Client: The target is the ATP-dependent Clp protease adapter ClpS, from the Rhizobium/Agrobacterium group, and the binder is a nanobody. Residues are numbered sequentially along each chain shown, not by an antibody scheme.

Target sequence: MANQVGLKQQTATKPKVERPKLYKVLLHNDDYTPREFVVLVLKVVFRMGEEASQKVMITAHRMGSCVVVVCPKDVAETKVTEAMDLAKDAEFPLMFTAEPEE

Starting nanobody: QVQLVESGGGSVQAGGSLRLSCAASGSISMILLMGWYRQAPGKQRELVAAIIPDVPPRYADFVKGRFTISRDNAKNTVYLQMNSLKPEDTAVYYCKASVLLSSSTNPFTRYWGQGTQVTVSS

Every structure and every outcome discussed here is computed, not measured in a laboratory.

Client: The first step is a single replacement, p.Arg58Gly, in CDR2, the second binding loop. In the starting design, the Arg58 side chain hydrogen-bonds to the target's backbone at Ala90 and Glu91 and rests against the target's Phe92. What happens when it becomes glycine?

Consultant: The replacement is predicted to be strongly harmful, so Arg58 stays. The model no longer settles on a placement for the binder, which means no new contacts can be read. The likely reason is that glycine has no side chain, so it can supply neither the hydrogen bonds nor the packing.

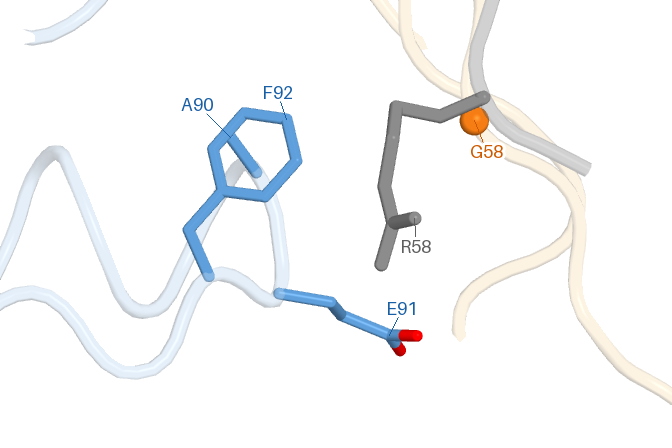
p.Arg58Gly, with the old side chain in gray, the new residue in orange and the target's Ala90, Glu91 and Phe92 in blue. Here and below, any dashes link polar atoms that lie close in one sampled model; the description keeps to bonds found in a majority of the models.

Client: Next come two replacements together, p.Pro53Phe + p.Arg110His. Pro53, in CDR2, only grazes the target's Leu40. Arg110, in CDR3, does much more: it forms salt bridges with the target's Asp85 and Asp89, packs against both, and hydrogen-bonds to the backbone of Asp85. How does the pair fare?

Consultant: The double variant is expected to be a much weaker binder, and neither replacement is kept. Its placement on the target is too uncertain to show what Phe53 or His110 would touch. Histidine is shorter than arginine and mostly uncharged at neutral pH, so weaker attraction to the two aspartates may contribute. Still, the step cannot separate that from the effect of the bulky Phe53.

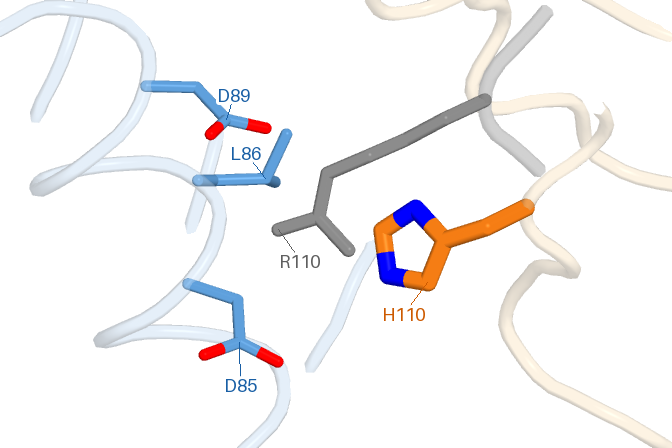
p.Arg110His, shown with the target's Asp85, Leu86 and Asp89.

Client: The starting design is still the running best, then. Now p.Ser98Tyr + p.Asn106Trp, both in CDR3. Ser98 hydrogen-bonds to the target's Asp89, while Asn106 lies near the target's Arg47 with hardly any contact. Do two large aromatic residues help?

Consultant: No; together they are predicted to be strongly harmful, and both are dropped. Tyr98 now packs against the target's Leu86, but the hydrogen bond to Asp89 is gone. Trp106 finds no lasting partner. Elsewhere, the binder's Leu32 gains Leu40 and its Phe108 gains Val44, so the new greasy contacts do not make up for whatever is lost. One possible cause is the size of the new side chains, though the pair hides which one matters more.

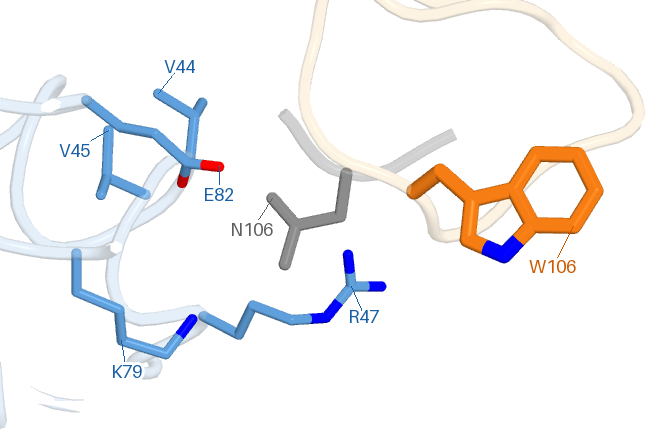
p.Asn106Trp, shown with the target's Val44, Val45, Arg47, Lys79 and Glu82.

Client: The following step is p.Ile52Pro + p.Ser104Thr. Ile52, in CDR2, packs against the target's Phe37. Ser104, in CDR3, has no steady contact with the target. Is this a gentler change?

Consultant: It looks gentler than it is: the variant is expected to be a much weaker binder, and the running best is unchanged. Pro52 still packs against Phe37, Thr104 still touches nothing steadily, and the neighbouring Pro53 even gains packing on Leu40. The contacts therefore do not explain the drop. Proline is unusually rigid, so strain within the loop is a possibility, but no more than that.

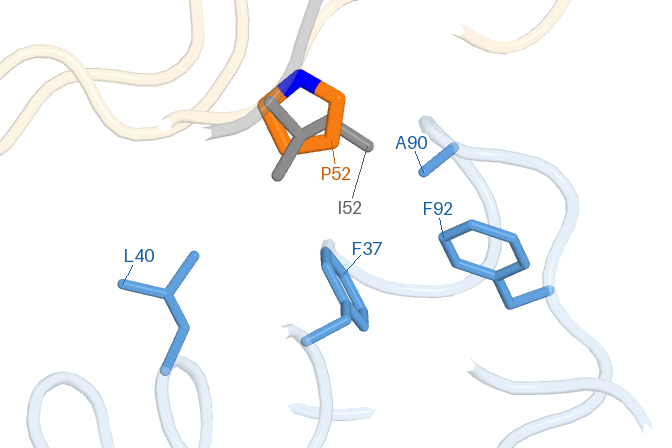
p.Ile52Pro, shown with the target's Phe37, Leu40, Ala90 and Phe92.

Client: Then p.Leu32Lys + p.Arg58Gln. Leu32, in CDR1, the first binding loop, packs against the target's Val44 and Leu86. Arg58 has the role described before, bonding to the backbone at Ala90 and Glu91 and packing on Phe92. What do the predictions say?

Consultant: They call the combination strongly harmful, and both original residues remain. The model offers no dependable position for Lys32 or Gln58. Lysine would bring a charge to a greasy patch, and glutamine would remove one from position 58. Either could plausibly hurt, and this step does not tell them apart.

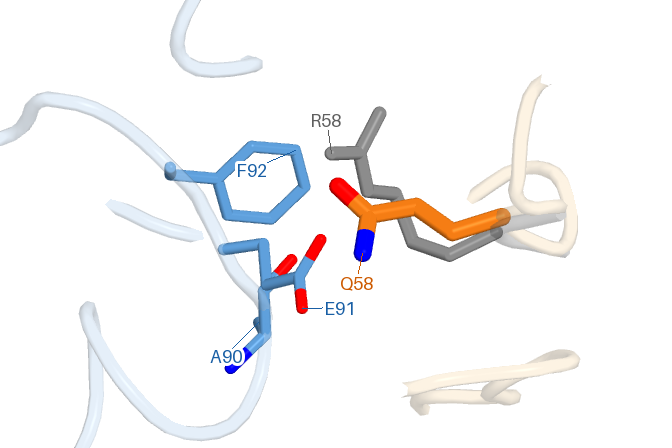
p.Arg58Gln, laid onto the earlier design's pose, with the target's Ala90, Glu91 and Phe92.

Client: What about p.Ile52Gly + p.Arg110Ala? Ile52 is the residue packed on the target's Phe37, and Arg110 is the one with salt bridges to Asp85 and Asp89.

Consultant: This pair is expected to make a much weaker binder, so it is set aside. The predicted complex is too unsure for any replacement contacts to be described. Both changes cut a side chain down to little or nothing, and the joint loss of surface is a reasonable suspect. How much each contributes stays open.

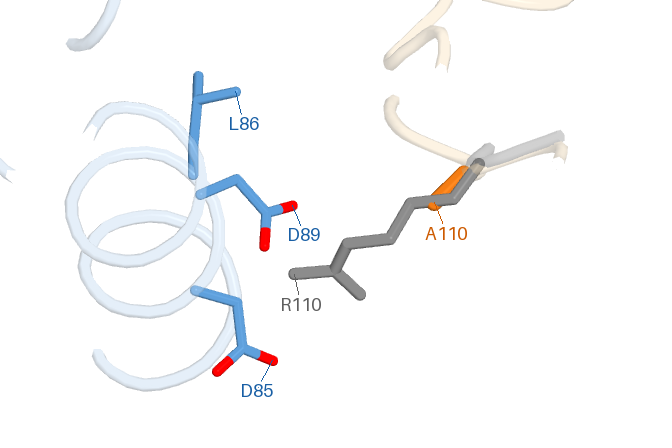
p.Arg110Ala, shown with the target's Asp85, Leu86 and Asp89.

Client: The next step is p.Val55Tyr + p.Ser98Lys. Val55, in CDR2, packs against the target's Pro34, Glu36 and Phe37. Ser98 hydrogen-bonds to Asp89. A lysine facing an aspartate sounds attractive; does it pay off?

Consultant: Not in this combination, which is predicted to be strongly harmful. The starting design remains the running best. No reliable arrangement at the interface emerges, so it is unknown whether Lys98 would reach Asp89 at all. Tyr55 is far bulkier than the compact valine and may not fit the same space, but the fault cannot be assigned to it alone.

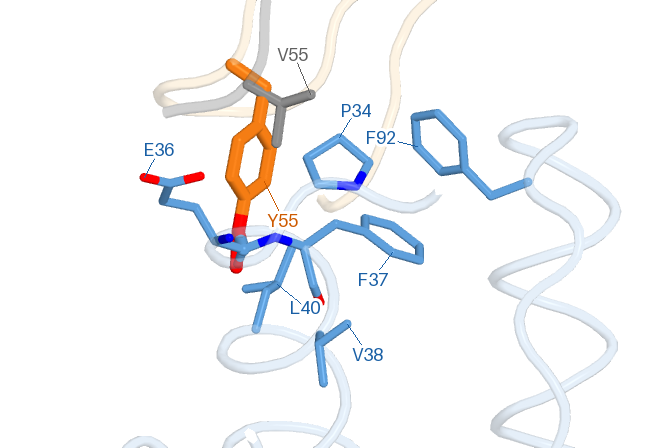
p.Val55Tyr, shown with the target's Pro34, Glu36, Phe37, Val38, Leu40 and Phe92.

Client: Now p.Leu33Ile + p.Arg110Thr. Leu33, in CDR1, packs against the target's Asp89 and Ala90. Arg110 again gives up its place, salt bridges included, this time to a small polar residue. What is the outcome?

Consultant: Here the pair is predicted to be helpful, and both replacements are carried forward. Ile33 keeps Asp89 and Ala90 and adds Leu86. Thr110 loses the salt bridges but makes a hydrogen bond to Asp89, and the binder's Tyr37, in the framework, gains one to Glu91. A small polar side chain that still bonds to Asp89 may be enough at position 110. The share owed to each replacement is not known.

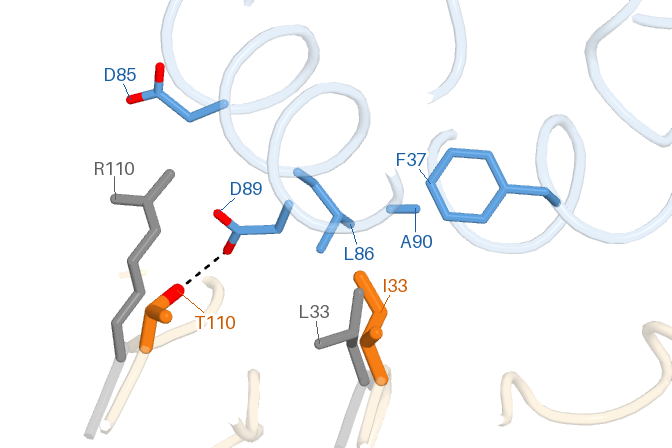
p.Leu33Ile + p.Arg110Thr, shown with the target's Phe37, Asp85, Leu86, Asp89 and Ala90.

Client: With Ile33 and Thr110 in the running best, the next step is p.Arg58Trp + p.Lys96His. Arg58 keeps its backbone hydrogen bonds to Ala90 and Glu91 and its packing on Phe92. Lys96, in CDR3, forms a salt bridge with Asp89, packs on it and hydrogen-bonds to its backbone. Can aromatic rings take over?

Consultant: The predictions say they cannot, at least as a pair: the variant is expected to be a much weaker binder. Arg58 and Lys96 both stay. The model gives no trustworthy view of Trp58 or His96 against the target. Two dependable positive charges are removed beside a target surface that carries acidic residues, which is a likely handicap.

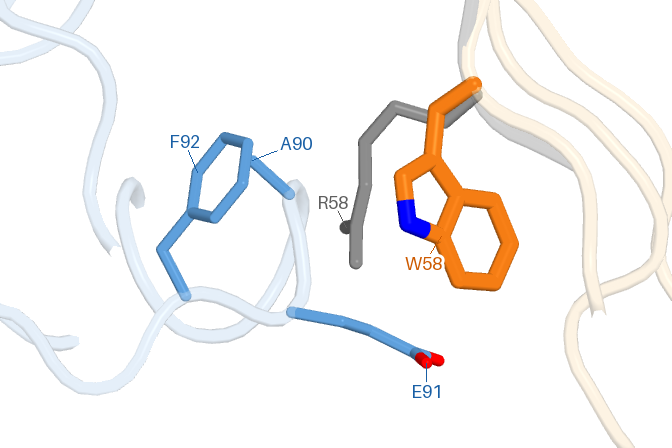
p.Arg58Trp, laid onto the earlier design's pose, with the target's Ala90, Glu91 and Phe92.

Client: Then p.Ser98Asp + p.Phe108Leu, both in CDR3. Ser98 hydrogen-bonds to Asp89, and Phe108 packs against the target's Asp85 and Leu86. How does this one come out?

Consultant: It is predicted to be strongly harmful, and neither replacement is kept. Asp98 packs on Leu86 and Asp89, which places a negative charge close to the target's own negative Asp89; repulsion there is a probable cost. Leu108 makes only slight contact, with Val45 and Glu82. The backbone of the binder's Asn106 gains a hydrogen bond to Arg47. Against that, Tyr37 loses its bond to Glu91, Asp54 its packing on Glu36, and Lys96 its packing on Asp89.

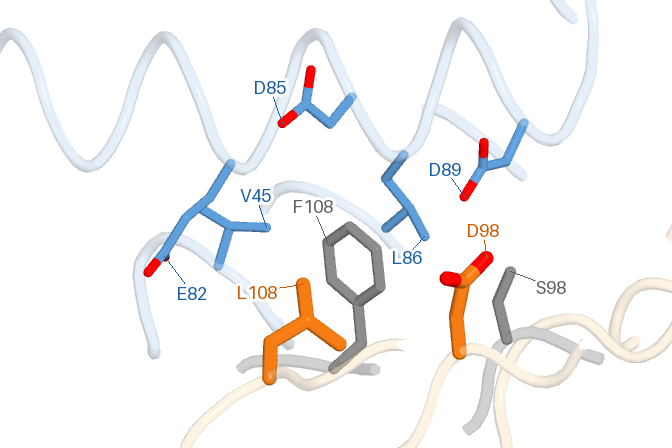
p.Ser98Asp + p.Phe108Leu, shown with the target's Val45, Glu82, Asp85, Leu86 and Asp89.

Client: Position 98 comes up again in p.Arg58Tyr + p.Ser98Asp. The old contacts are those already described: Arg58 with Ala90, Glu91 and Phe92, and Ser98 with Asp89. Does tyrosine suit position 58?

Consultant: There is no sign of it here. The double variant is expected to be a much weaker binder, and the running best stands. Its pose is too poorly defined to read any contacts. Tyrosine lacks arginine's positive charge, and Asp98 again adds a negative one near Asp89, so both changes make the charge balance less favorable. The result belongs to the pair.

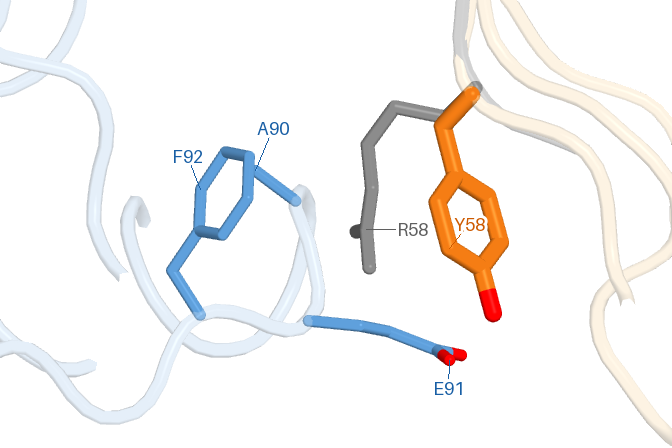
p.Arg58Tyr, laid onto the earlier design's pose, with the target's Ala90, Glu91 and Phe92.

Client: Next, a single replacement, p.Asn106Lys, in CDR3. In the running best, Asn106 has no steady contact with the target. Does changing it matter?

Consultant: It does: the replacement is predicted to be helpful, and Lys106 is carried forward. Yet Lys106 has no steady contact either, so the contacts do not explain the gain. Because this is the only change, the benefit does belong to it, even though its cause is unclear.

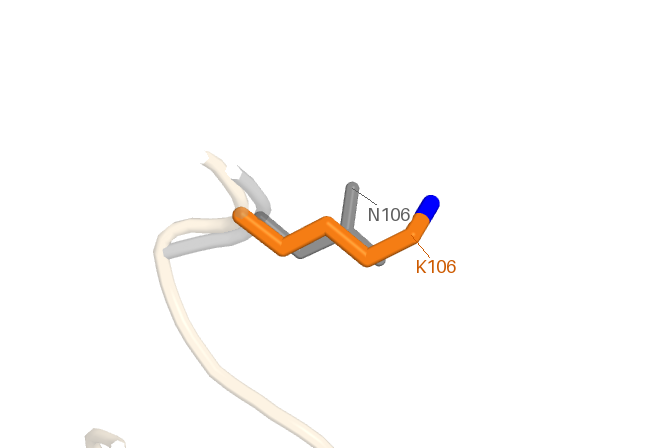
p.Asn106Lys, with no target residue close enough to be drawn.

Client: The next step, p.Pro53Leu + p.Arg58Lys, is in CDR2. Pro53 only skims the target's Leu40. Arg58 hydrogen-bonds to the backbone of Ala90 and packs on Phe92. What does this pair do?

Consultant: The pair is predicted to be helpful, so Leu53 and Lys58 join the running best. Leu53 now packs properly on Leu40, greasy side chain against greasy side chain. Lys58 hydrogen-bonds to the backbone of both Ala90 and Glu91 and still packs on Phe92, so it keeps arginine's charge and much of its reach. There are losses too: Leu32 lets go of Leu40 and Leu86, and Asp54 of Glu36. The gain cannot be divided between the two replacements.

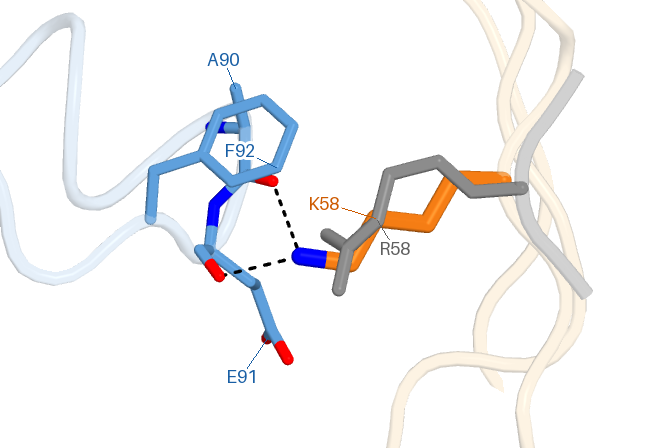
p.Arg58Lys, shown with the target's Ala90, Glu91 and Phe92.

Client: Now p.Thr109Ala, alone, in CDR3. Thr109 makes no steady contact with the target. Is there anything to gain?

Consultant: Nothing clear. The replacement is predicted to be harmless, with the variant about level with the running best, which keeps Thr109. Ala109 has no steady contact either. Lys58 picks up packing on Glu91 and Leu100 on Val44, but these bring no evident advantage. A residue that does not touch the target can plausibly lose a small polar group at little cost.

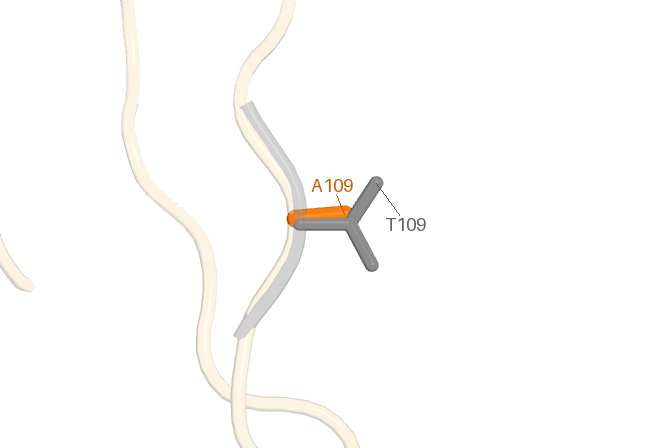
p.Thr109Ala, with no target residue close enough to be drawn.

Client: The next step is p.Leu32Phe + p.Pro107Leu. Leu32, in CDR1, currently packs on Val44. Pro107, in CDR3, packs on Val44, Val45 and Glu82. Both new residues are greasy; is that enough?

Consultant: Apparently not, since the variant is expected to be a much weaker binder and both originals stay. Phe32 packs on Val44 and regains Leu86, but Leu107 keeps only Glu82 and loses both valines. That lost greasy contact may be part of the reason. Phe32 is not cleared, because the two were changed together.

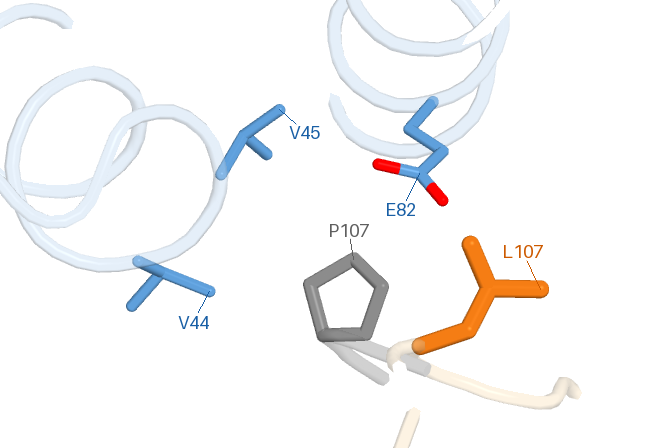
p.Pro107Leu, shown with the target's Val44, Val45 and Glu82.

Client: Then p.Pro56Gly + p.Leu100Ile. Pro56, in CDR2, and Leu100, in CDR3, both lack steady contact with the target in the running best. What changes?

Consultant: This step is predicted to be helpful, and Gly56 and Ile100 are both carried forward. Ile100 now packs on Val44, a match of two greasy side chains that may account for some of the gain. Gly56 still touches nothing steadily. Leu32 regains Leu86, and Lys58 packs on Glu91 but gives up its hydrogen bonds to the backbone of Ala90 and Glu91. Pro107 loses Val45. Which replacement matters more is unresolved.

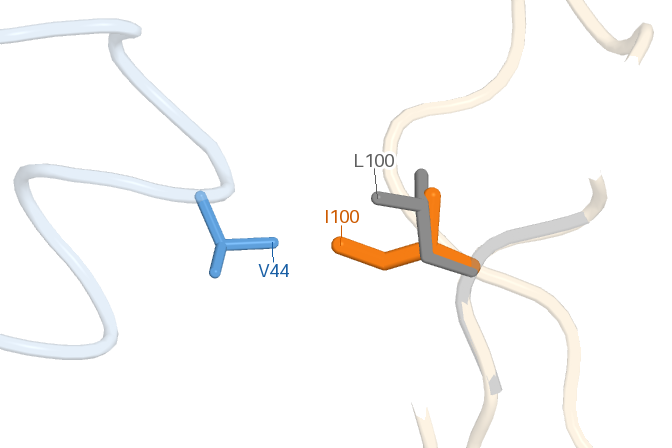
p.Leu100Ile, shown with the target's Val44.

Client: Position 108 now changes alone, as p.Phe108Ala. In the running best, Phe108 packs on the target's Glu82, Asp85 and Leu86. How much does the ring matter?

Consultant: It matters plainly: the replacement is predicted to be harmful, and Phe108 stays. Ala108 has only a faint contact with Leu86. Pro107 regains Val45, while Thr110 loses its packing on Asp89. Alanine is simply too small to cover what the phenylalanine covers, which is the likely reason.

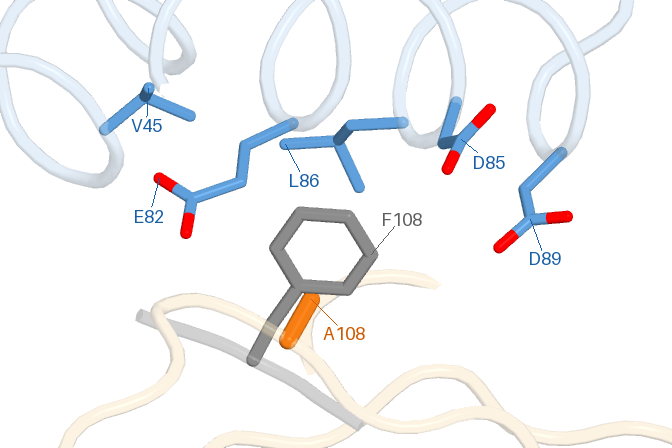
p.Phe108Ala, shown with the target's Val45, Glu82, Asp85, Leu86 and Asp89.

Client: And p.Ile33Val, in CDR1? Ile33 packs on the target's Asp89 and Ala90.

Consultant: That one is predicted to be harmless, neither clearly better nor clearly worse, and Ile33 is retained. Val33 keeps Ala90 but not Asp89. The two side chains are alike in character and differ little in size, which fits the small effect.

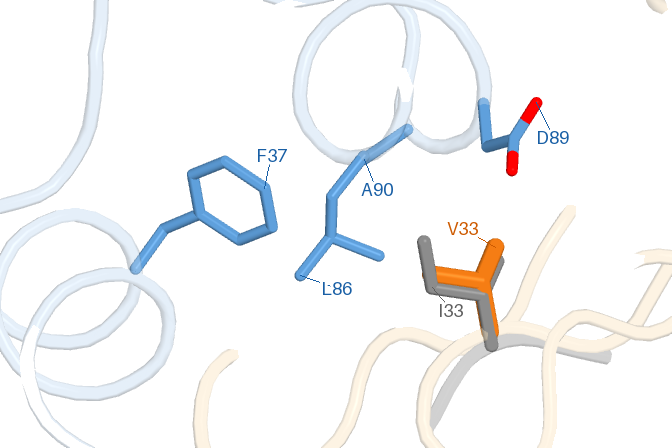
p.Ile33Val, shown with the target's Phe37, Leu86, Asp89 and Ala90.

Client: Which design stands as the overall best, and how does it compare with the start?

Consultant: It is the running best after p.Pro56Gly + p.Leu100Ile, and it is expected to be a much stronger binder than the starting design. It carries Ile33, Leu53, Gly56, Lys58, Ile100, Lys106 and Thr110.

Final nanobody: QVQLVESGGGSVQAGGSLRLSCAASGSISMILIMGWYRQAPGKQRELVAAIILDVGPKYADFVKGRFTISRDNAKNTVYLQMNSLKPEDTAVYYCKASVILSSSTKPFTTYWGQGTQVTVSS

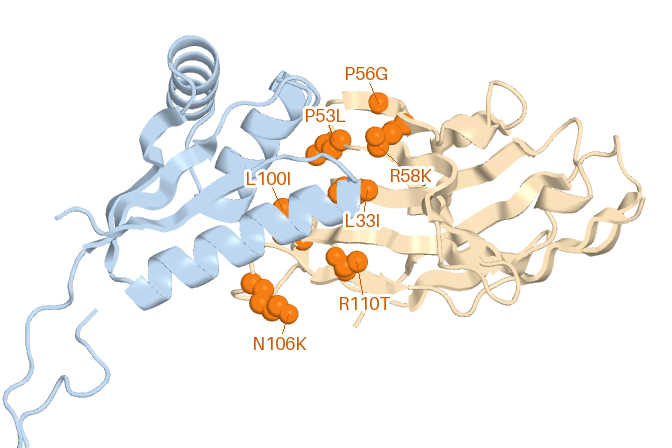
The whole final complex, with the target in pale blue, the binder in pale orange and the side chains that differ from the start as orange spheres.

Client: What, then, does this target want from a binder?

Consultant: The predictions favor greasy side chains of the right size over the target's greasy patches. In the final model, the binder's Leu32 and Ile100 meet Val44, Leu53 meets Leu40, and Ile52 and Val55 meet Phe37. Position 33 accepts isoleucine or valine about equally. Phe108 deserves protection, since cutting it to alanine is harmful by itself. Pro107 is best left alone too, though leucine there is tested only alongside another change.

Client: And the polar and charged positions?

Consultant: Position 58 favors a long, positively charged side chain. Arginine and lysine both serve, while glycine alone is strongly harmful; glutamine, tryptophan and tyrosine fail only in pairs, so the case against each is less certain. Lys96 suits the target's Asp89 through its opposite charge. Ser98 bonds to the same aspartate, and tyrosine, lysine and aspartate there all appear in failed pairs. At position 110, threonine works in a helpful pair, so arginine's salt bridges do not seem essential.

Client: What should a designer avoid?

Consultant: The predictions advise against stripping side chains from contact positions, adding negative charge near Asp89, or assuming that a bulkier residue fills a gap. They also warn against judging by contacts alone: Lys106 helps without steadily touching the target, and Pro52 keeps its predecessor's contact in a variant that fares far worse.